# A nanobody against a bacterial DsrE family protein

The starting design is a 116-residue nanobody that sits against a largely helical face of its target, a bacterial DsrE family protein. Every structure and binding outcome here is a computer prediction, not a measurement.

Target sequence: MEEKQEKIVYFCTSGADNAEKASICFAMANAGMALDMDVKVALQGKAVQLAQKGFTDHVPATGGFPALKKLISDYIAQGGEIHVCKPCMEERNIADSDLIEGAQVTAGGTLNIMAAASDAQMVY

Starting nanobody: QLQLVESGGGLVQAGGSMRLSCAASGTISSDVVGWHRQAPGKQRELVAKIYGDRPRYDDSVKGRFTISRDNTKNTVYLQMNSLKVEDTAVYYCAAFDLAKGWWGYWGQGTQVTVSS

Computed backbone of the complex, before any changes:
């Protein structure tokens, strides 16, 4: 009832250019969710493409992880929040309607408020 | 290799109750175990999970479903009460591999159908 839940934000900044780092980011976020932490994932830079419909369908598994499609599916299935940096989307001509279900568009500067309100932040 | 086997699904009238069981081939007391469901055309969703003796529920089932564990039998249960037509789905027992960071162990699924 009054138990505090640790809040953690995972900043994923790598996309298909470094699929292993992207995989670590979501694997850690999945573990946080499984351990009942209050988890948020923020996608910035090239990582915004990971939330684009169909993008991860052809990204092969790497680094000993399952494919990113599965990692992201597990995260969404657990009720995980995905926040996608709007300026990074605009730079890449990604429209709000291009995002997978479960992803939400967030102003880039607002991510600072999210980080400041958390107990821990991890960057990948 | 951990194996999970679900049982207890079937057809039930709206407002009714049903209990699902998930038998594990090995020790699961230190794992996160949960029930996922998937309705036709929908994304898979985690309905309930238990880590140690701490259950957690999706808001859509809170107050109606109860997850519990019997460590002496390596079995996890999902008691489903006040069932609704929208609870119709294939229910999967799954275990989260904390060492690898993913839901790595899955049962084959059991169909739950709620008729009006």

Residues are numbered sequentially along each chain, not by an antibody scheme. In the binder's CDR3 loop, Phe96 rests on target Asn30, Ala31 and Ala34, Leu98 meets Leu35, and Trp102 and Trp103 cover a patch running from Pro66 to Gln78. In CDR2, Lys49 hydrogen-bonds to the backbone of target Met33, Tyr51 lies against Leu35, and Arg56 pairs with Glu3 and Asp36. Val32 of CDR1 touches target Ala34, while framework Arg44 and Leu46 engage Asp74, Ala77 and Gln78.

Each variant makes one swap in the template, meaning the best design so far, and is judged against it.

## The helix around target Ala34

Q: Is the phenylalanine 96 to valine variant predicted to strengthen or weaken binding?

A: It is predicted to weaken it greatly. The ring lies across target Asn30, Ala31 and Ala34, whereas the valine variant cannot be placed reliably. Alanines protrude very little, so covering them probably takes a large side chain.

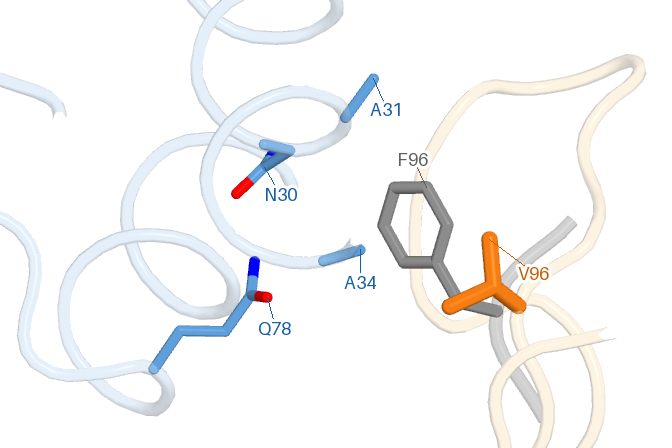
Phenylalanine 96 (gray) to valine (orange), laid onto the template's pose, with target Asn30, Ala31, Ala34 and Gln78 in blue. Throughout, dashed lines are the polar contacts of just the one model drawn; the text goes by what most predictions agree on, which may be fewer bonds.

Q: What's the likely effect of phenylalanine 96 to isoleucine?

A: Likely a large loss in binding. The ring's contacts give way to an uncertain pose. Isoleucine is larger than valine and strongly hydrophobic, which suggests that oiliness alone cannot replace a flat ring.

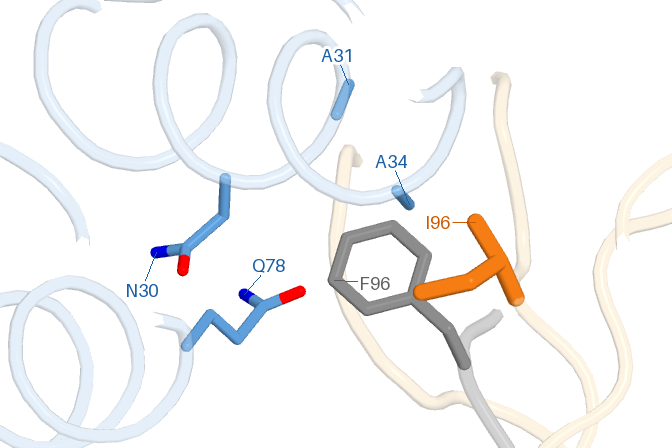
Phenylalanine 96 to isoleucine, beside target Asn30, Ala31, Ala34 and Gln78.

Q: Lysine 49 to isoleucine: tighter, looser or the same binding?

A: Much looser, by prediction. Lysine donates a hydrogen bond to the backbone of target Met33. The isoleucine side chain has no donor, which may be why no dependable pose emerges.

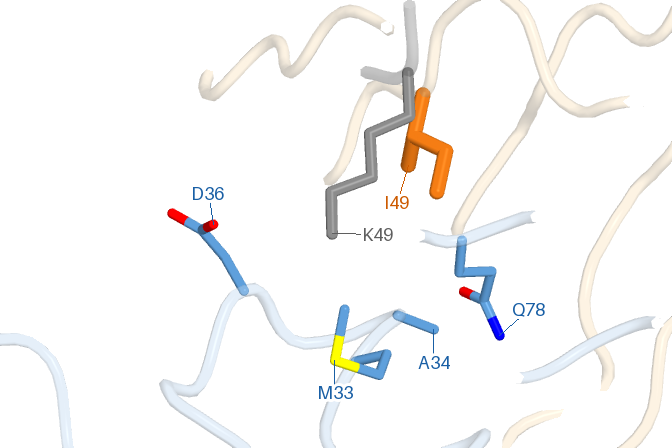
Lysine 49 to isoleucine, near target Met33, Ala34, Asp36 and Gln78.

Q: Is phenylalanine 96 to asparagine expected to strengthen or weaken binding?

A: It is expected to weaken it sharply, and the binder's placement becomes uncertain. A short polar amide is presumably a poor cover for the target alanines that lie under the ring.

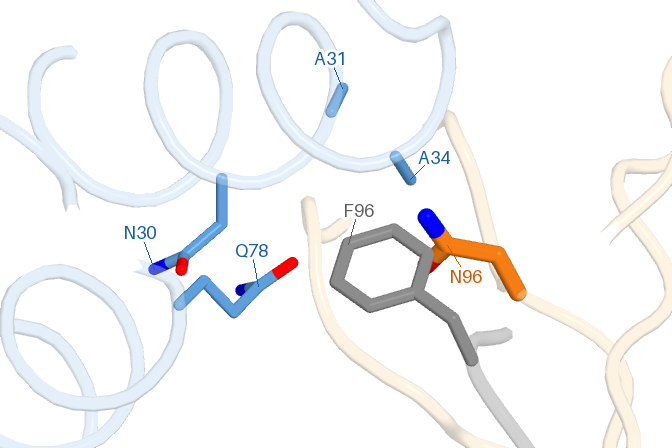
Phenylalanine 96 to asparagine, with target Asn30, Ala31, Ala34 and Gln78.

Q: What is phenylalanine 96 to glutamine likely to do?

A: Likely cause a heavy loss in binding. No trustworthy pose replaces the ring's fit on the helix, so a longer amide appears to be no remedy. The starting design is still the template.

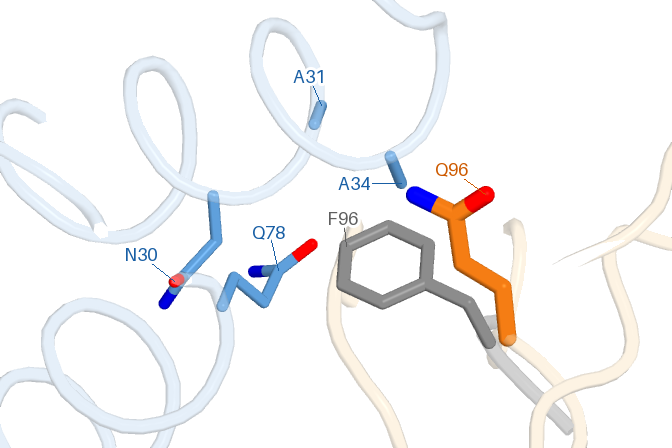
Phenylalanine 96 to glutamine, laid onto the template's pose by target Asn30, Ala31, Ala34 and Gln78.

## CDR2 and the CDR3 edge near target Pro66

Q: What's the verdict on proline 55 to threonine: tighter, looser or the same?

A: Predicted binding is about the same. Neither residue keeps a contact with the target, but the binder shifts. Its Lys100 reaches target Gly64, while Arg44 loses its salt bridge to Asp74 and Leu46 leaves Ala77 and Gln78. The gain and losses may cancel, and the template keeps proline.

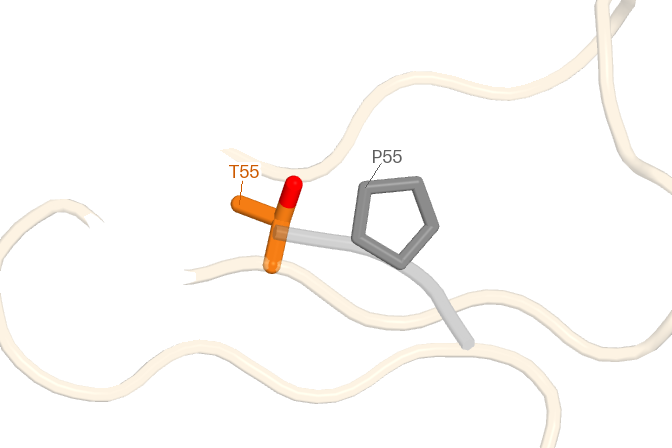
Proline 55 to threonine, with no target residue close enough to draw.

Q: Is tryptophan 102 to histidine predicted to strengthen or weaken binding?

A: It is predicted to strengthen it, and His102 enters the template. Tryptophan leans on target Pro66 and Lys70; the smaller histidine keeps only Pro66. The binder shifts, giving up the same framework contacts as the Thr55 variant. This time, however, its Lys100 settles against both Gly64 and Phe65 of the target and hydrogen-bonds to the Gly63 backbone. That fuller grip on the loop may explain the gain.

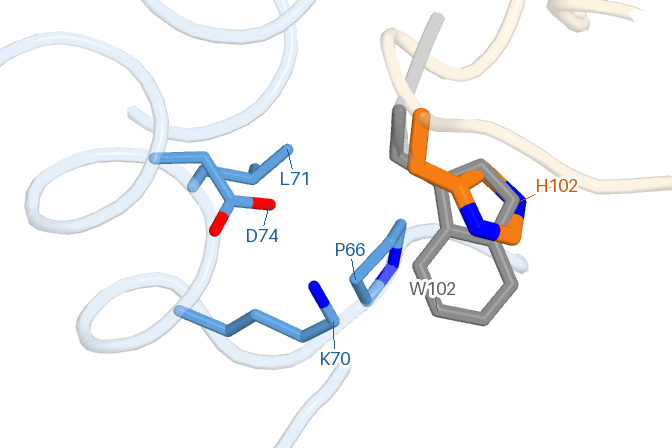
Tryptophan 102 to histidine, near target Pro66, Lys70, Leu71 and Asp74.

## From target Asn30 to Asp36

Q: With His102 in place, what's the likely effect of phenylalanine 96 to isoleucine?

A: Likely a large loss again. The template's ring still covers target Asn30, Ala31 and Ala34, and isoleucine leaves the pose unresolved. The shift apparently makes the ring no less necessary.

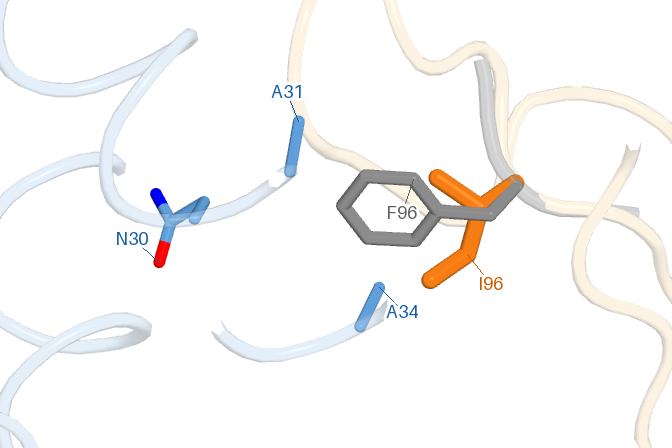
Phenylalanine 96 to isoleucine, facing target Asn30, Ala31 and Ala34.

Q: Lysine 49 to tryptophan: tighter, looser or the same?

A: Far looser, as modelled, with no reliable placement. In this template, lysine bonds to the backbones of target Met33 and Ala34. Carbonyls near the end of a helix suit a slender, positive side chain, and a bulky indole probably cannot serve them in the same way.

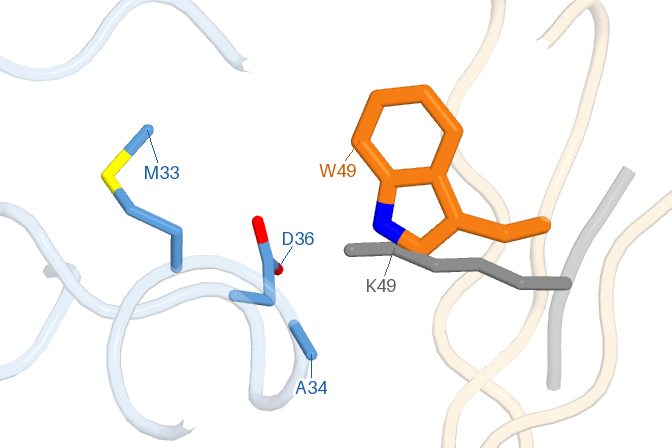
Lysine 49 to tryptophan, beside target Met33, Ala34 and Asp36.

Q: Should we expect arginine 56 to aspartate to strengthen or weaken binding?

A: The prediction is weaker binding. Arginine lies against target Asp36 and forms a salt bridge with it, while aspartate holds no lasting contact. Reversing the charge removes an attraction and may add repulsion.

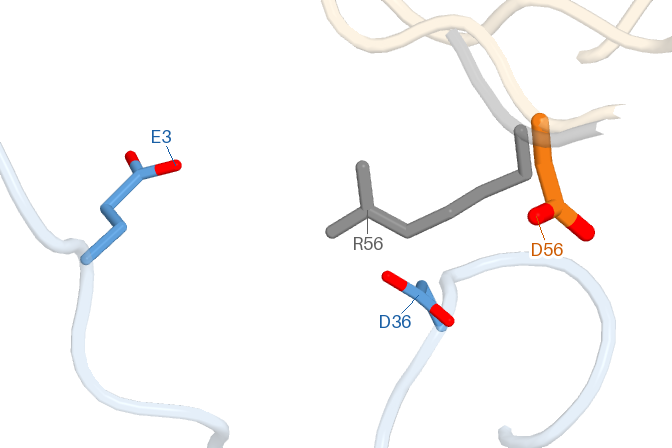
Arginine 56 to aspartate, with target Glu3 and Asp36.

Q: What's the likely effect of leucine 98 to tyrosine?

A: Likely a large loss in binding. Both side chains touch target Ala31 and Leu35, so the contacts do not explain it. Perhaps the rigid ring and its hydroxyl fit this nonpolar spot poorly.

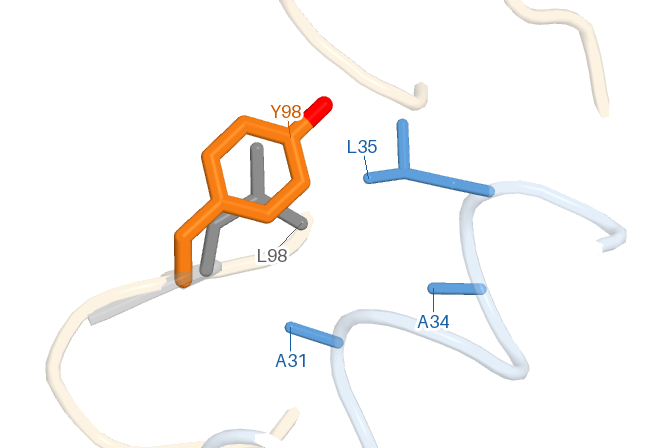
Leucine 98 to tyrosine, against target Ala31, Ala34 and Leu35.

## The periphery and the CDR3 contacts

Q: Give a verdict on aspartate 53 to tyrosine: tighter, looser or the same?

A: Looser, in the prediction. Neither residue at this CDR2 position makes a steady contact with the target, so the cause remains open.

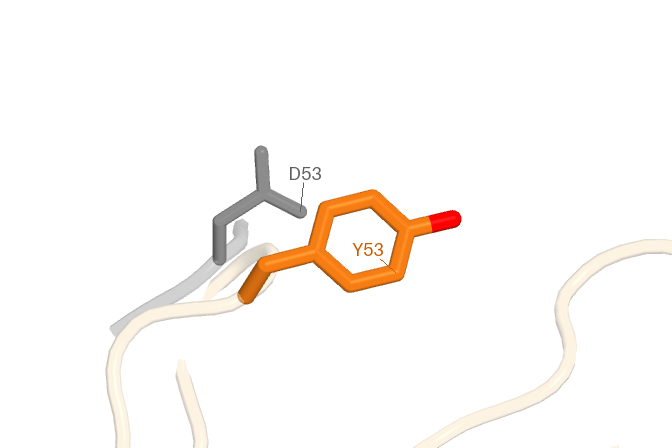
Aspartate 53 to tyrosine, with no target residue near enough to show.

Q: Is lysine 100 to isoleucine predicted to strengthen or weaken binding?

A: It is predicted to weaken it greatly. Isoleucine still meets target Phe65, but loses the contact with Gly64 and the hydrogen bond to the Gly63 backbone. Glycines leave a loop's backbone accessible, which probably favors a long side chain tipped with a donor.

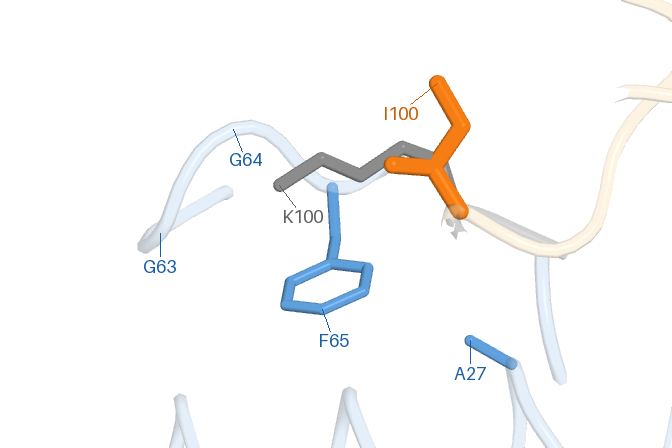
Lysine 100 to isoleucine, near target Ala27, Gly63, Gly64 and Phe65.

Q: How is leucine 98 to histidine likely to affect binding?

A: Likely a loss, though milder than with tyrosine. Contacts with target Ala31 and Leu35 again persist and offer no explanation. Both replacements are rings with polar groups, so an aliphatic side chain may simply match this surface better.

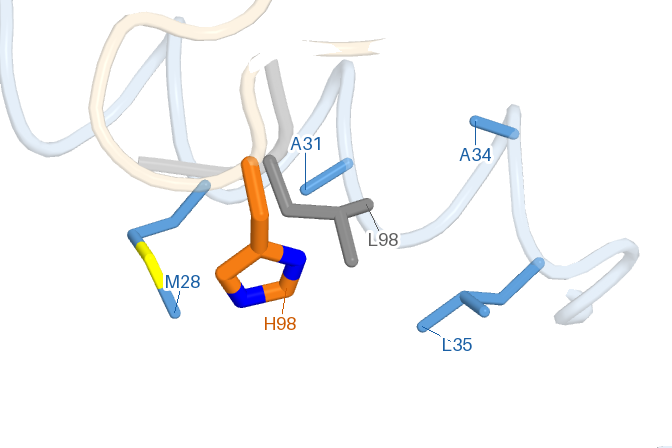
Leucine 98 to histidine, with target Met28, Ala31, Ala34 and Leu35.

Q: Phenylalanine 96 to valine, now on the His102 template: tighter, looser or the same?

A: Much looser, as computed. Valine reaches target Ala34 but misses Asn30 and Ala31. This supports the idea that the ring matters because it spans neighbouring turns of the helix.

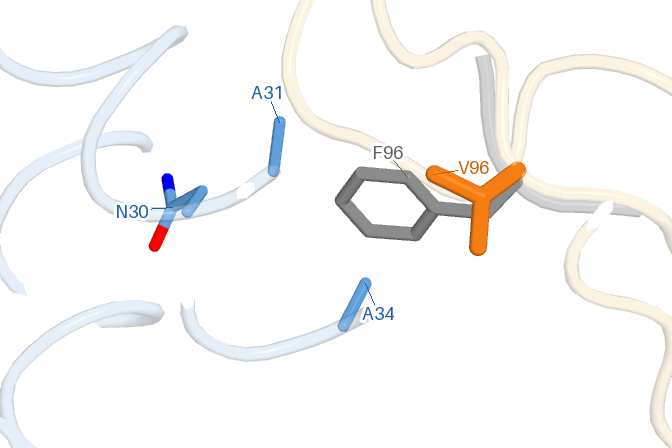
Phenylalanine 96 to valine, beside target Asn30, Ala31 and Ala34.

Q: Is aspartate 31 to tyrosine expected to strengthen or weaken binding?

A: It is expected to strengthen it, and Tyr31 joins His102 in the template. Neither residue at this CDR1 position holds on to the target, but binder Lys49 gains a salt bridge with target Asp36. The benefit seems indirect, perhaps from removing a negative charge from a binder that faces acidic residues.

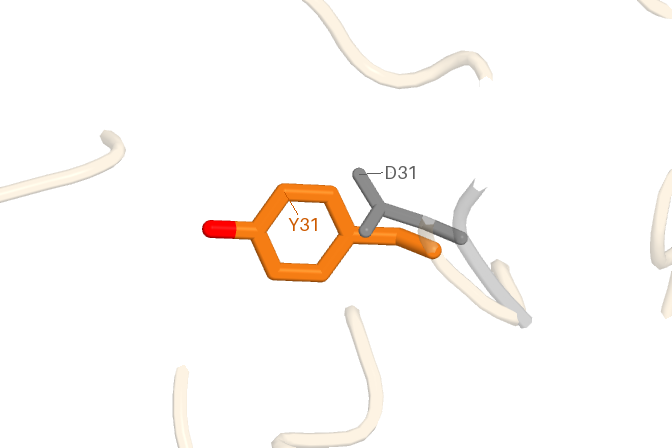
Aspartate 31 to tyrosine, with no target residue within drawing range.

Q: What's the likely effect of lysine 100 to arginine?

A: Likely no real change, so lysine stays. Arginine reproduces the hydrogen bond to the target's Gly63 backbone and the contacts with Gly64 and Phe65. Unlike isoleucine, it offers length, charge and a donor, which seem to be what this loop needs.

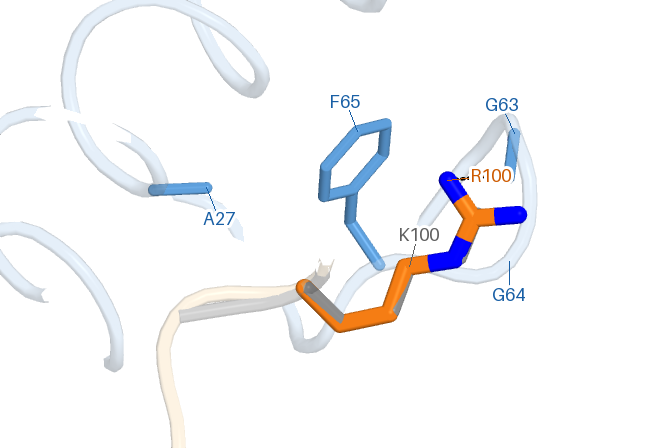
Lysine 100 to arginine, near target Ala27, Gly63, Gly64 and Phe65.

## CDR2 opposite target Leu35 and Asp36

Q: Your verdict on tyrosine 51 to arginine: tighter, looser or the same?

A: Far tighter, by prediction, and Arg51 enters the template. Tyrosine only rests against target Leu35. Arginine keeps that contact, hydrogen-bonds to the Leu35 backbone and forms a salt bridge with Asp36.

The pose also shifts. Binder Gln43 meets target Glu101, and Arg44 bonds to Ser73 and regains its bridge with Asp74. In exchange, binder Val32 leaves target Ala34, Arg56 no longer presses against Asp36, and Lys100 loses its bond to Gly63. The gain may reflect both the new charge and this reseating.

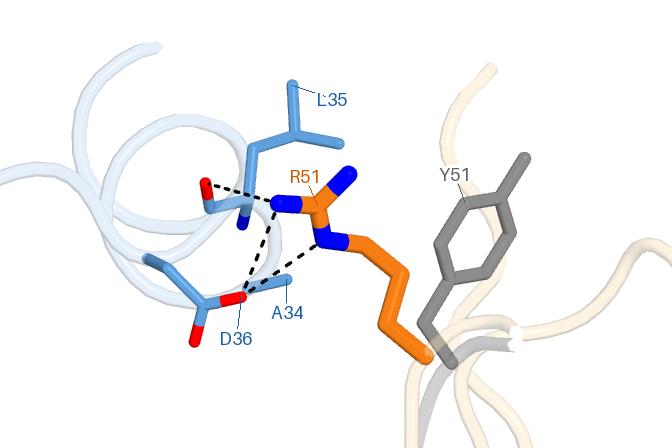
Tyrosine 51 to arginine, with the old binder laid onto the new pose by target Ala34, Leu35 and Asp36.

Q: Is arginine 51 to lysine predicted to strengthen or weaken binding?

A: Neither; predicted binding stays about the same, and arginine remains. Lysine touches target Leu35 but makes neither the backbone bond nor the salt bridge. Binder Arg54 also loses its bridge to Asp36, and Leu98 its contact with Ala31. Those particular contacts therefore look dispensable, and a flexible positive side chain near the acidic patch may be what counts.

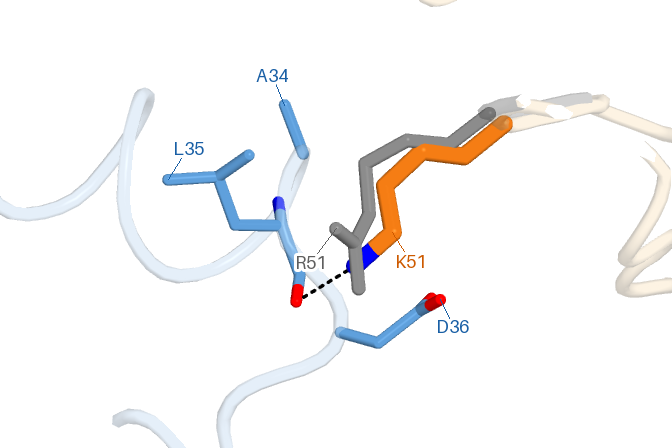
Arginine 51 to lysine, with target Ala34, Leu35 and Asp36.

## The whole interface

The best design carries three swaps: tryptophan 102 to histidine, aspartate 31 to tyrosine and tyrosine 51 to arginine. It is predicted to bind far better than the start, with a confidently modelled interface.

Final nanobody: QLQLVESGGGLVQAGGSMRLSCAASGTISSYVVGWHRQAPGKQRELVAKIRGDRPRYDDSVKGRFTISRDNTKNTVYLQMNSLKVEDTAVYYCAAFDLAKGHWGYWGQGTQVTVSS

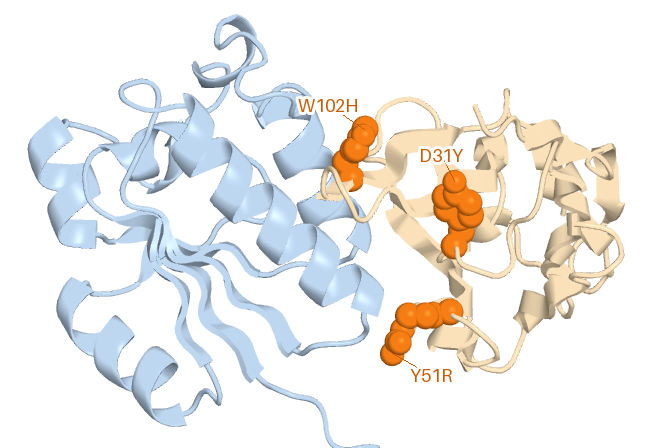
The final complex, with the target pale blue, the binder pale orange and the side chains that differ from the start as orange spheres.

So what does this target want? On its helix from Asn30 to Leu35, the predictions favor a closely fitted nonpolar pair: phenylalanine at binder position 96 and leucine at 98. Around the end of that helix and the acidic Asp36 and Glu3, they favor long positive side chains, namely Lys49, arginine or lysine at 51, and Arg56, with Arg54 adding salt bridges. The target's glycine loop calls for lysine or arginine at 100; in the final pose, Lys100 bonds to the Gly64 backbone.

The predictions also prefer histidine to tryptophan at 102, where it ends up touching target Pro66 and hydrogen-bonding to Lys70. Binder Trp103, Arg44 and Leu46 hold the target helix from Lys70 to Gln78, though no swap tests them. Away from direct contact, tyrosine is favored over aspartate at 31, but the reverse holds at 53.

The changes to avoid, on these predictions, are smaller aliphatic or amide side chains at 96, polar rings at 98, hydrophobic replacements for the lysines at 49 and 100, and a negative charge at 56.